User: The target is dynactin subunit 5 from Debaryomycetaceae.

Target sequence: MADWIETSSGNRISRSAHISGSDRIVINGNATIHPGVQIHGDVQLLANKSSTDTTTATLGKFCYLRPNCQIIPPVLQECSDSDSTTYHGPVTIGAYTIIGSNTVVKSANVGNRVLIEDDCVLENLSIIYECCVIRKGTVVPPKTIIPPYSEVSGVPGKDFRISSLNSCYKRLIEIEAKELQILGS

Starting minibinder: SGPSEEALRLIRELLGRPPLKEARAGAEGLLDVFPGEAPAETYIRLMLEEMDRVIREQDAARGIAN

In silico complex, binder last:
């Protein structure tokens, strides 16, 4: 398989990942980024005047990004006839969060200890609080806020549903995220 | 790793079922499926401890609510 970059903070990043704007991406350590993952870190931020921070994407410690998932900072202002630039806000992904293969994340924030299974679409400006499980093939609508300890499944207009999880999921997801990092290398 | 990932997957399935006490019983049975398999056995025991903690909290809350 493709070669890996190992950072001093314990991250394992596939050389086959497509990470743009890497100087604007913070990875807080012990993360794994698989082949084909895209992180769109070179987007234009809308509200730069309120901060000197140019960071477009932040990944918490022990994040696990499975092959071909995409991290796309949310759109705040679309391009127009008078301005060809699309403006974005930053994306933050919490610690111990696992993102499944082929999943597209356009969220503003994904909390700590979130398990996002394969083939999901988290639409523009969605917010996922901590300790949630997003089931395979789920579409989370734009600007939708998912409360902590939620199980989400299905597609809007078809079978979209949200239900609650017991508090054991906090520890389970944390253990899973750690296990994925430690013995796989 | 294979056994560790499988054990965690099975625990997740158990947690998705009705009452946590039944999930706990199923998880305890997994010790027989992964005997001496470190770290799978360790993860099962950690989750059994967590389930016991949450069950005690749930039982205490029901006792107060009575």

Every structure and binding effect discussed here is a computational prediction, not a measurement.

The first step is E50P. The binder's Glu50, in helix 3, rests against target Cys168 and Arg171. Is the variant likely to gain or lose affinity?

Advisor: Likely to lose a great deal. The binder no longer has a reliable placement on the target. Proline lacks the backbone hydrogen that a helix needs, so it probably distorts helix 3 where it meets the target. The starting design remains the current lead.

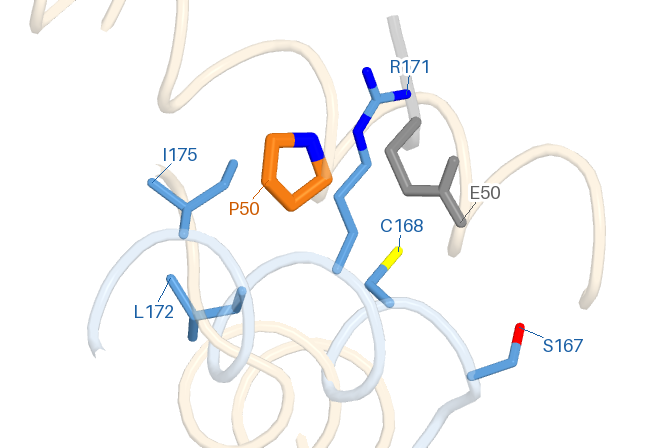
E50P overlaid on the starting pose, with the old side chain gray, the new one orange and target residues, including Cys168 and Arg171, blue. Only one of the repeated predictions is pictured each time, with dashes for its possible hydrogen bonds; some don't hold up in repeat predictions, and the text doesn't count them.

User: Arg12, in binder helix 1, forms a salt bridge with target Glu176, touches Leu115 and Leu172, and lies near the like-charged Arg135. Do the predictions make R12W worth pursuing?

Advisor: No, it is predicted to bind far worse, and no convincing complex emerges. Tryptophan cannot replace the salt bridge, and its bulky ring may also fit poorly.

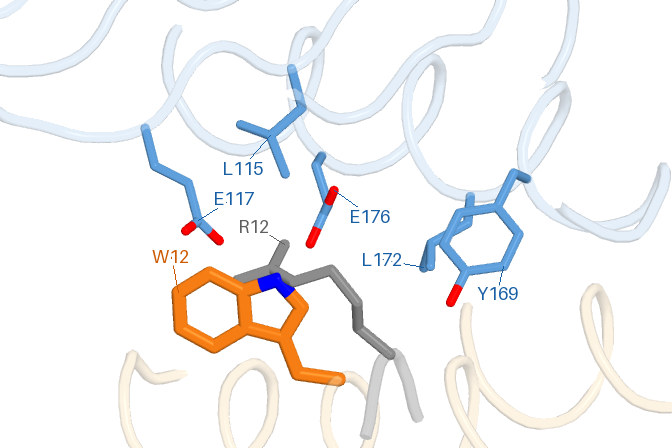
R12W overlaid on the starting pose, near target Leu115, Leu172 and Glu176.

User: Suppose someone swaps in L15K, where the helix 1 leucine lies against target Cys168 and Tyr169. Is that a predicted upgrade?

Advisor: No, a large downgrade, with the binder's position left uncertain. The likely cost is putting a charge where leucine covers a hydrophobic patch.

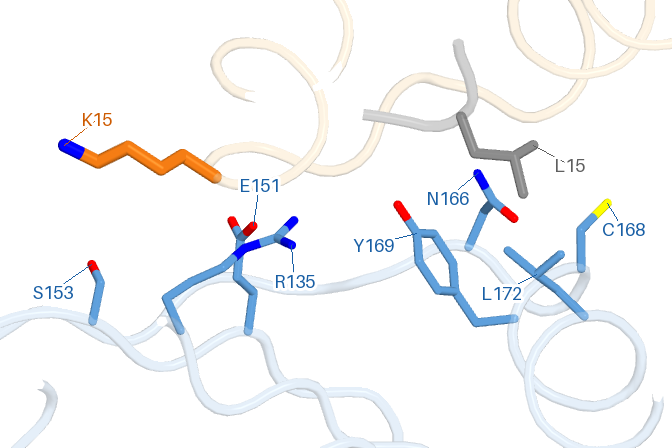
L15K overlaid on the starting pose, near target Cys168, Tyr169 and Leu172.

User: Binder Thr42, in helix 3, makes no lasting contact with the target. Is T42E likely to gain or lose affinity?

Advisor: Likely to lose heavily, with no dependable bound arrangement. The contacts do not explain this, though glutamate might disturb the binder's own fold.

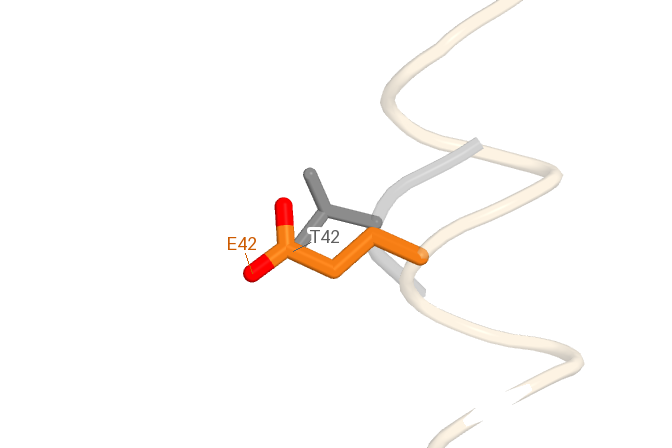
T42E, with no target residue close enough to draw.

User: Binder Pro39, in helix 3, only grazes target Glu179. Does P39R look worth pursuing?

Advisor: Yes, it is predicted to bind better. Arg39 forms a salt bridge with target Glu179, so a long, positive side chain seems to turn a marginal contact into a useful one. P39R joins the current lead.

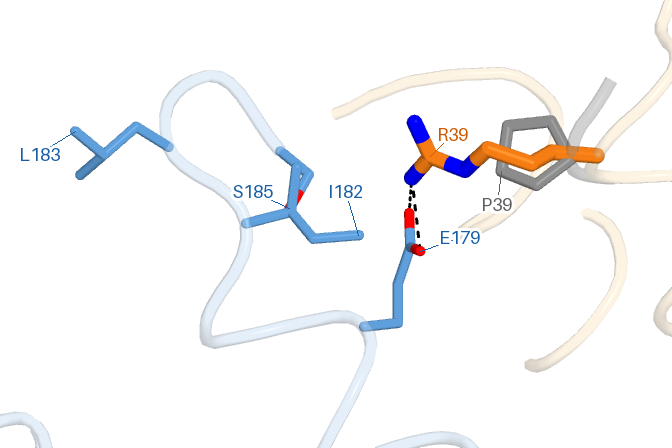
P39R beside target Glu179, Ile182 and Leu183.

User: Suppose G16D goes in. Binder Gly16, in helix 1, hydrogen-bonds through its backbone to target Tyr169. Is an upgrade expected?

Advisor: Yes, a predicted upgrade. Asp16 makes a salt bridge with target Arg135 and both touches and hydrogen-bonds to Tyr169. Nearby, binder Leu15 gains a backbone hydrogen bond to target Asn166, binder Leu8 reaches target Leu172, and binder Arg12 trades target Leu115 for Tyr169. The benefit plausibly comes from adding a polar side chain where glycine has none. G16D is carried forward.

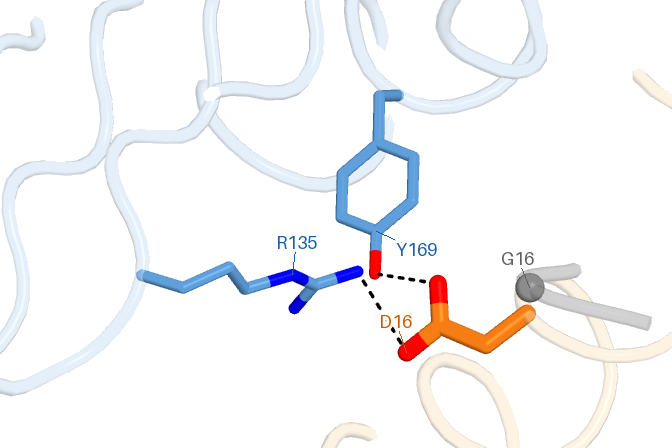
G16D with target Arg135 and Tyr169.

User: Binder Glu5, in helix 1, brushes target Glu179, Leu180 and Leu183. Binder Tyr43, in helix 3, contacts target Ile175 and Glu179, hydrogen-bonding to the latter. Assess whether E5L/Y43V is likely to gain or lose affinity.

Advisor: Likely to gain. Leu5 settles against target Glu179, Leu180 and Leu183, while Val43 keeps only target Ile175. Binder Ser4 and Ile11 pick up target Glu179 and Leu172 respectively, as some other packing is lost. Leucine probably suits this partly hydrophobic, partly acidic patch better than glutamate, but neither mutation can be credited alone. Both join P39R and G16D in the current lead.

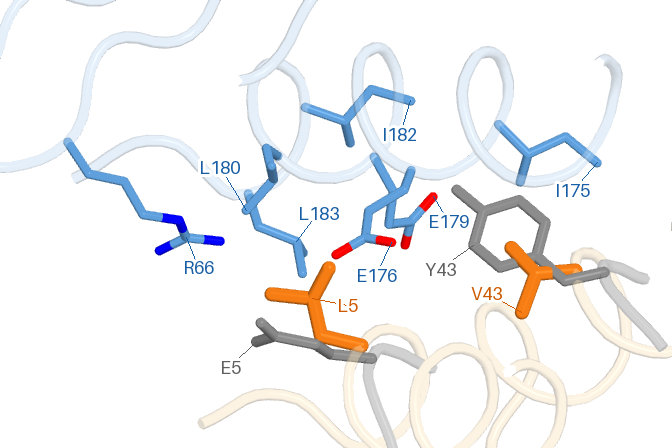
E5L/Y43V near target Ile175, Glu179, Leu180 and Leu183.

User: Binder Asp16 pairs with target Arg135 and Tyr169, and binder Glu50 leans on target Cys168 and Arg171. Does D16E/E50Q look worth pursuing?

Advisor: No, modelled binding is worse. Glu16 keeps the salt bridge but not the hydrogen bond to target Tyr169, and binder Leu15 loses its bond to target Asn166. Gln50 touches the same partners as before. Either the extra length at position 16 or the missing charge at 50 could be responsible.

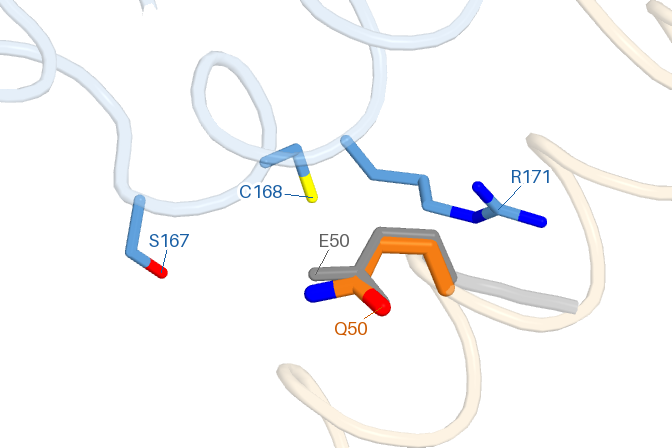
The E50Q mutation beside target Ser167, Cys168 and Arg171.

User: Suppose N66Q changes the binder's C-terminal loop residue, which has no stable target partner. Is that a predicted upgrade?

Advisor: No, more of a wash. Gln66 also stays free of the target, although binder Arg12 regains target Leu115. A conservative change outside the interface probably matters little, and it is not kept.

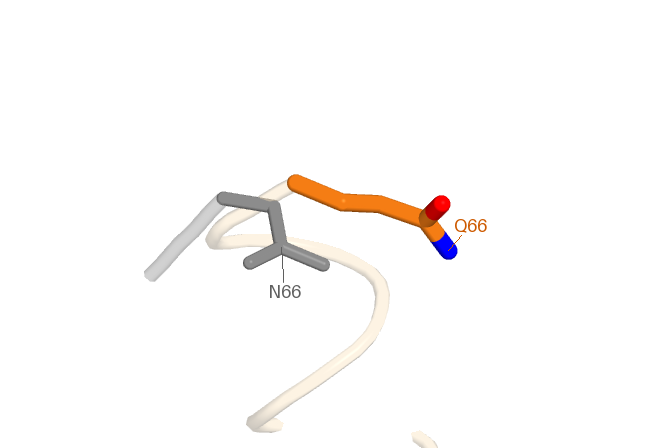
N66Q, with no target residue in drawing range.

User: Binder Leu46, in helix 3, sits against target Ile175. Is L46Q likely to gain or lose affinity?

Advisor: Likely neither; affinity probably holds. Gln46 still touches target Ile175, suggesting that this contact tolerates a polar side chain of similar size. The current lead keeps leucine.

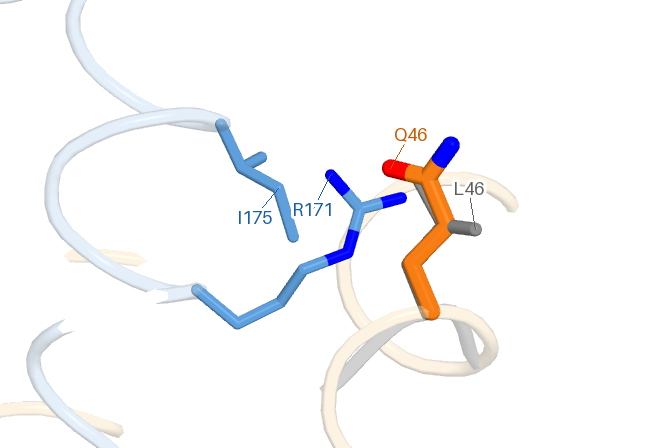
L46Q with target Arg171 and Ile175.

User: In binder helix 1, Ser4 touches and hydrogen-bonds to target Glu179, while Ile11 meets target Leu172. Does S4K/I11V look worth pursuing?

Advisor: No, it is predicted to bind much worse. Lys4 forms a salt bridge with target Glu179 and Val11 still reaches target Leu172, but binder Leu5 loses its contact with Glu179. Lysine may compete for a crowded site, or the smaller valine may loosen packing; this step cannot separate them.

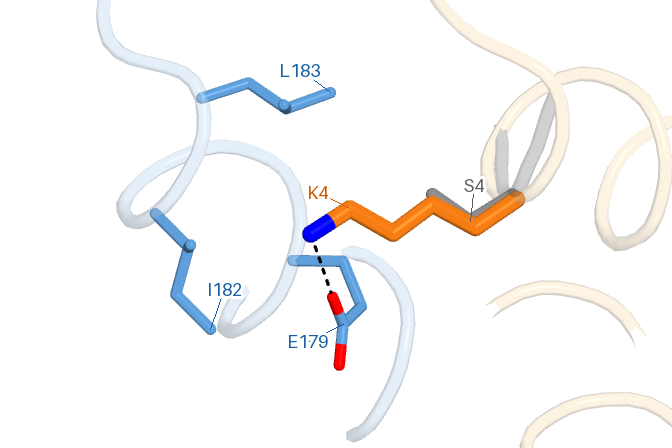
The S4K mutation near target Glu179, Ile182 and Leu183.

User: Suppose someone introduces A38P in binder helix 3, where the alanine has no consistent target contact. Is an upgrade expected?

Advisor: No, computed binding is about the same, so it is not adopted. Pro38 stays off the target, and binder Leu8 loses contact with target Glu179. Proline is probably tolerated because this position is near the start of the helix, unlike position 50.

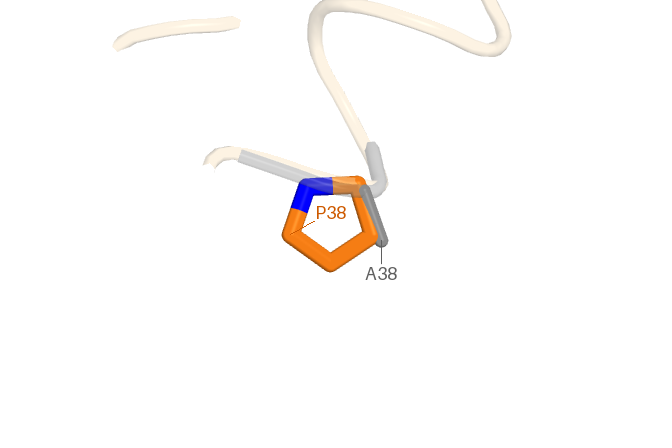
A38P, with no target residue near enough to show.

User: Binder Asp16 has its salt bridge to target Arg135 and hydrogen bond to Tyr169. Is D16K likely to gain or lose affinity?

Advisor: Likely neither. Lys16 lies near the positive target Arg135 but finds a salt bridge with target Glu151, and neighboring helix 1 contacts rearrange. The target offers partners of both signs here, which may explain why either charge works. Asp16 stays in the current lead.

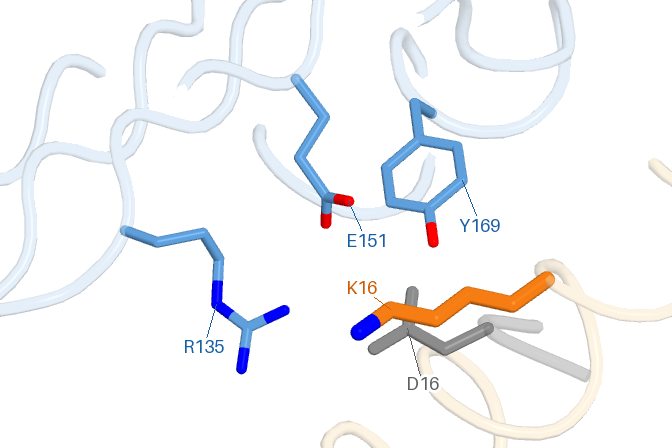
D16K among target Arg135, Glu151 and Tyr169.

User: Binder Arg12 now rests on target Tyr169 and still pairs with target Glu176. Does R12L look worth pursuing?

Advisor: No, predicted binding is far worse. Leu12 contacts target Leu115, Tyr169 and Leu172 and makes a backbone hydrogen bond to Tyr169. However, the salt bridge is gone, and binder Asp16 loses its hydrogen bond and sits near the like-charged target Glu151. Together with R12W, this suggests that hydrophobic contact cannot substitute for the charge pair.

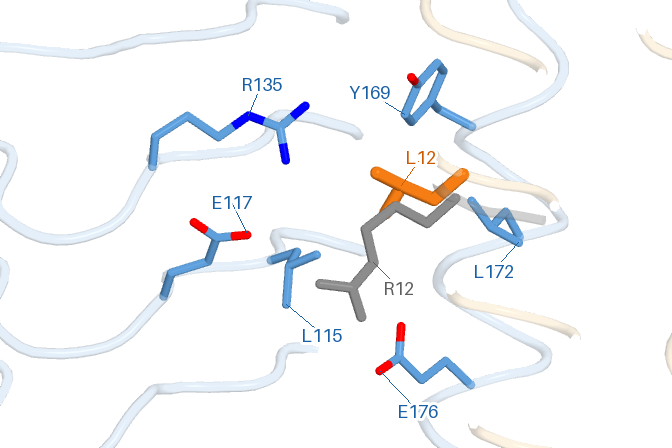
R12L among target Leu115, Tyr169, Leu172 and Glu176.

User: Binder Leu8, in helix 1, nestles against target Ile175, Glu176 and Glu179, and binder Glu50 against target Cys168 and Arg171. Would L8R/E50M be a predicted upgrade?

Advisor: No, a steep downgrade, leaving no trustworthy model of the complex. Arginine may be hard to bury mid-interface, and methionine removes a negative charge near target Arg171. Either or both could matter.

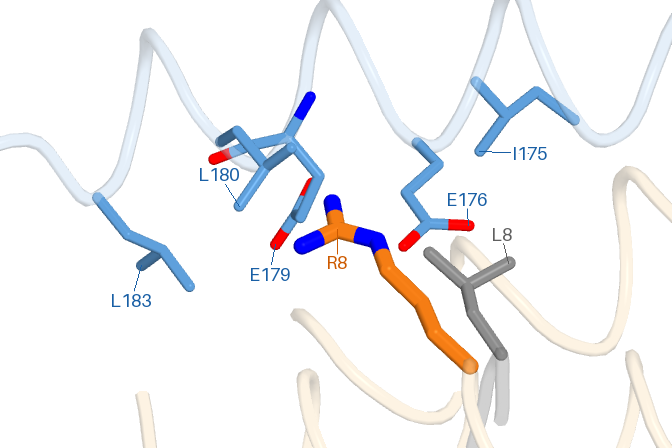
The L8R mutation overlaid on the current lead's pose, near target Ile175, Glu176 and Glu179.

User: Binder Ile11 touches target Leu172 from helix 1. Assess whether I11W is likely to gain or lose affinity.

Advisor: Likely to lose a lot. Trp11 reaches target Leu172 and Ile175, but binder Met47 loses target Arg171 and Leu172, and binder Leu15 loses its hydrogen bond to target Asn166. The large ring appears to crowd out its neighbors.

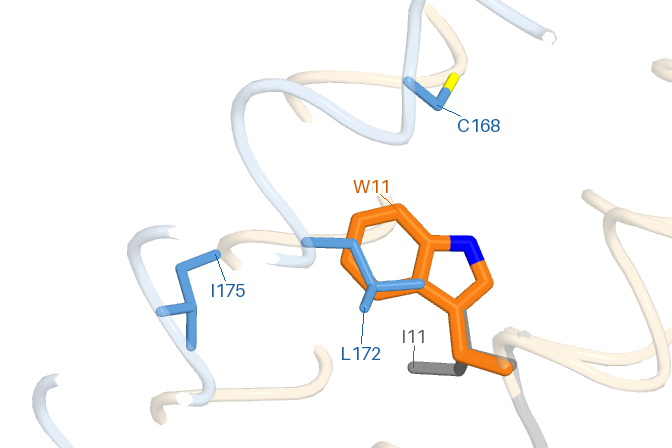
I11W with target Cys168, Leu172 and Ile175.

User: Binder Leu20, in helix 2, contacts target Cys168, and binder Arg39 pairs with target Glu179. Does L20A/R39L look worth pursuing?

Advisor: No, it is expected to bind far worse. Neither new residue holds on to the target. Binder Val43 and Met51 pick up target Glu179 and Cys168 respectively, but binder Ser4 and Leu15 each give up an interaction. Losing the packing and the salt bridge probably explains the drop, in unknown shares.

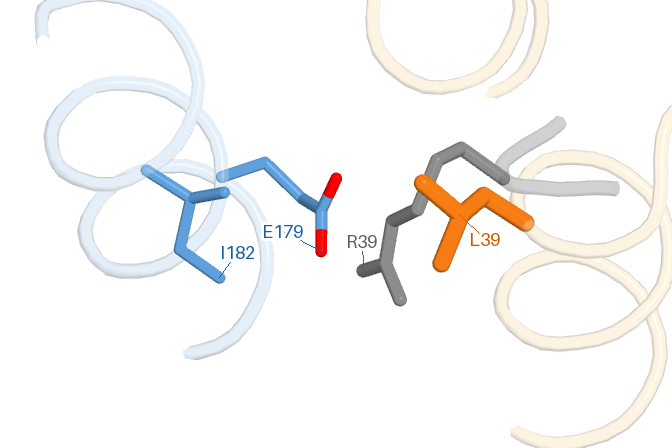
The R39L mutation near target Glu179 and Ile182.

User: Suppose someone makes P18F/Q58E. Neither binder Pro18, in a loop, nor Gln58, in helix 3, has a regular target partner. Is that a predicted upgrade?

Advisor: No, about even. Binder Leu15 loses its hydrogen bond to target Asn166, but both new side chains remain outside the interface, which probably explains the indifference. The current lead is unchanged.

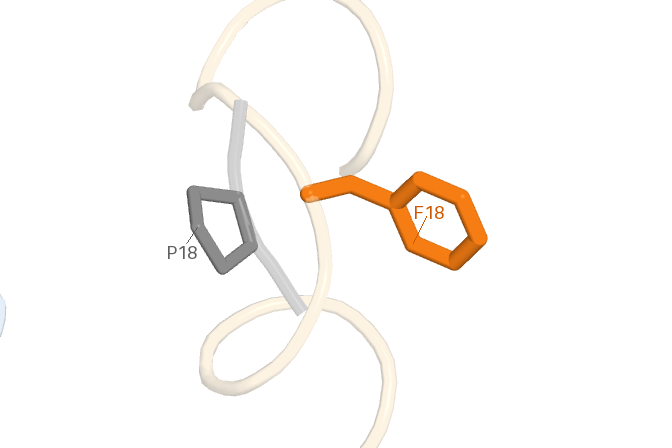
The P18F mutation, with no target residue close enough to appear.

User: Which design comes out best overall?

Advisor: The one carrying E5L/G16D/P39R/Y43V. It is predicted to bind far better than the start, with a confidently modelled interface.

Its sequence: SGPSLEALRLIRELLDRPPLKEARAGAEGLLDVFPGEARAETVIRLMLEEMDRVIREQDAARGIAN

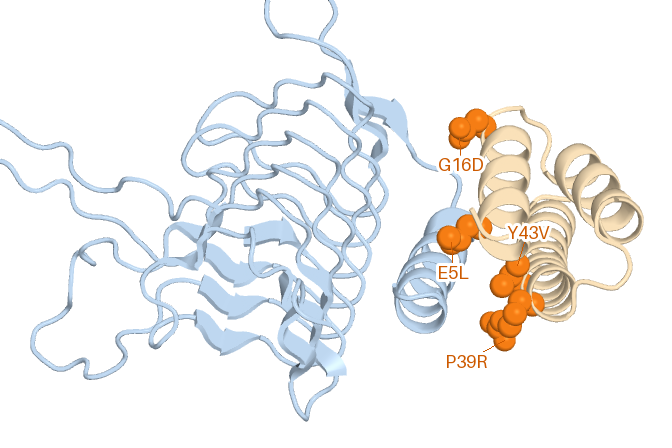
The whole final complex, with the target pale blue, the binder pale orange and the side chains that differ from the start as orange spheres.

User: What does this target want from a binder?

Advisor: The predictions favor covering the target's helical stretch from Cys168 to Leu183 with medium-sized hydrophobic side chains, mainly from binder helices 1 and 3. Binder Leu15, Leu20 and Val54 surround target Cys168. Binder Leu8, Ile11, Val43 and Met47 cover the middle, around target Leu172 and Ile175, and binder Leu5 reaches target Leu180 and Leu183.

Around that strip, they favor complementary polar groups: arginines at binder positions 12 and 39 for target Glu176 and Glu179, with binder Ser4 also bonding to Glu179 and binder Glu50 lying against target Arg171. Binder position 16 can use aspartate toward target Arg135 or lysine toward target Glu151, and position 46 accepts leucine or glutamine.

They disfavor proline in the middle of helix 3, lysine at 15, tryptophan at 11 and hydrophobic replacements for Arg12. Extra contacts do not guarantee better predicted binding, especially when existing ones are displaced. Mutations away from the interface are mostly neutral, but T42E shows that even these can be costly.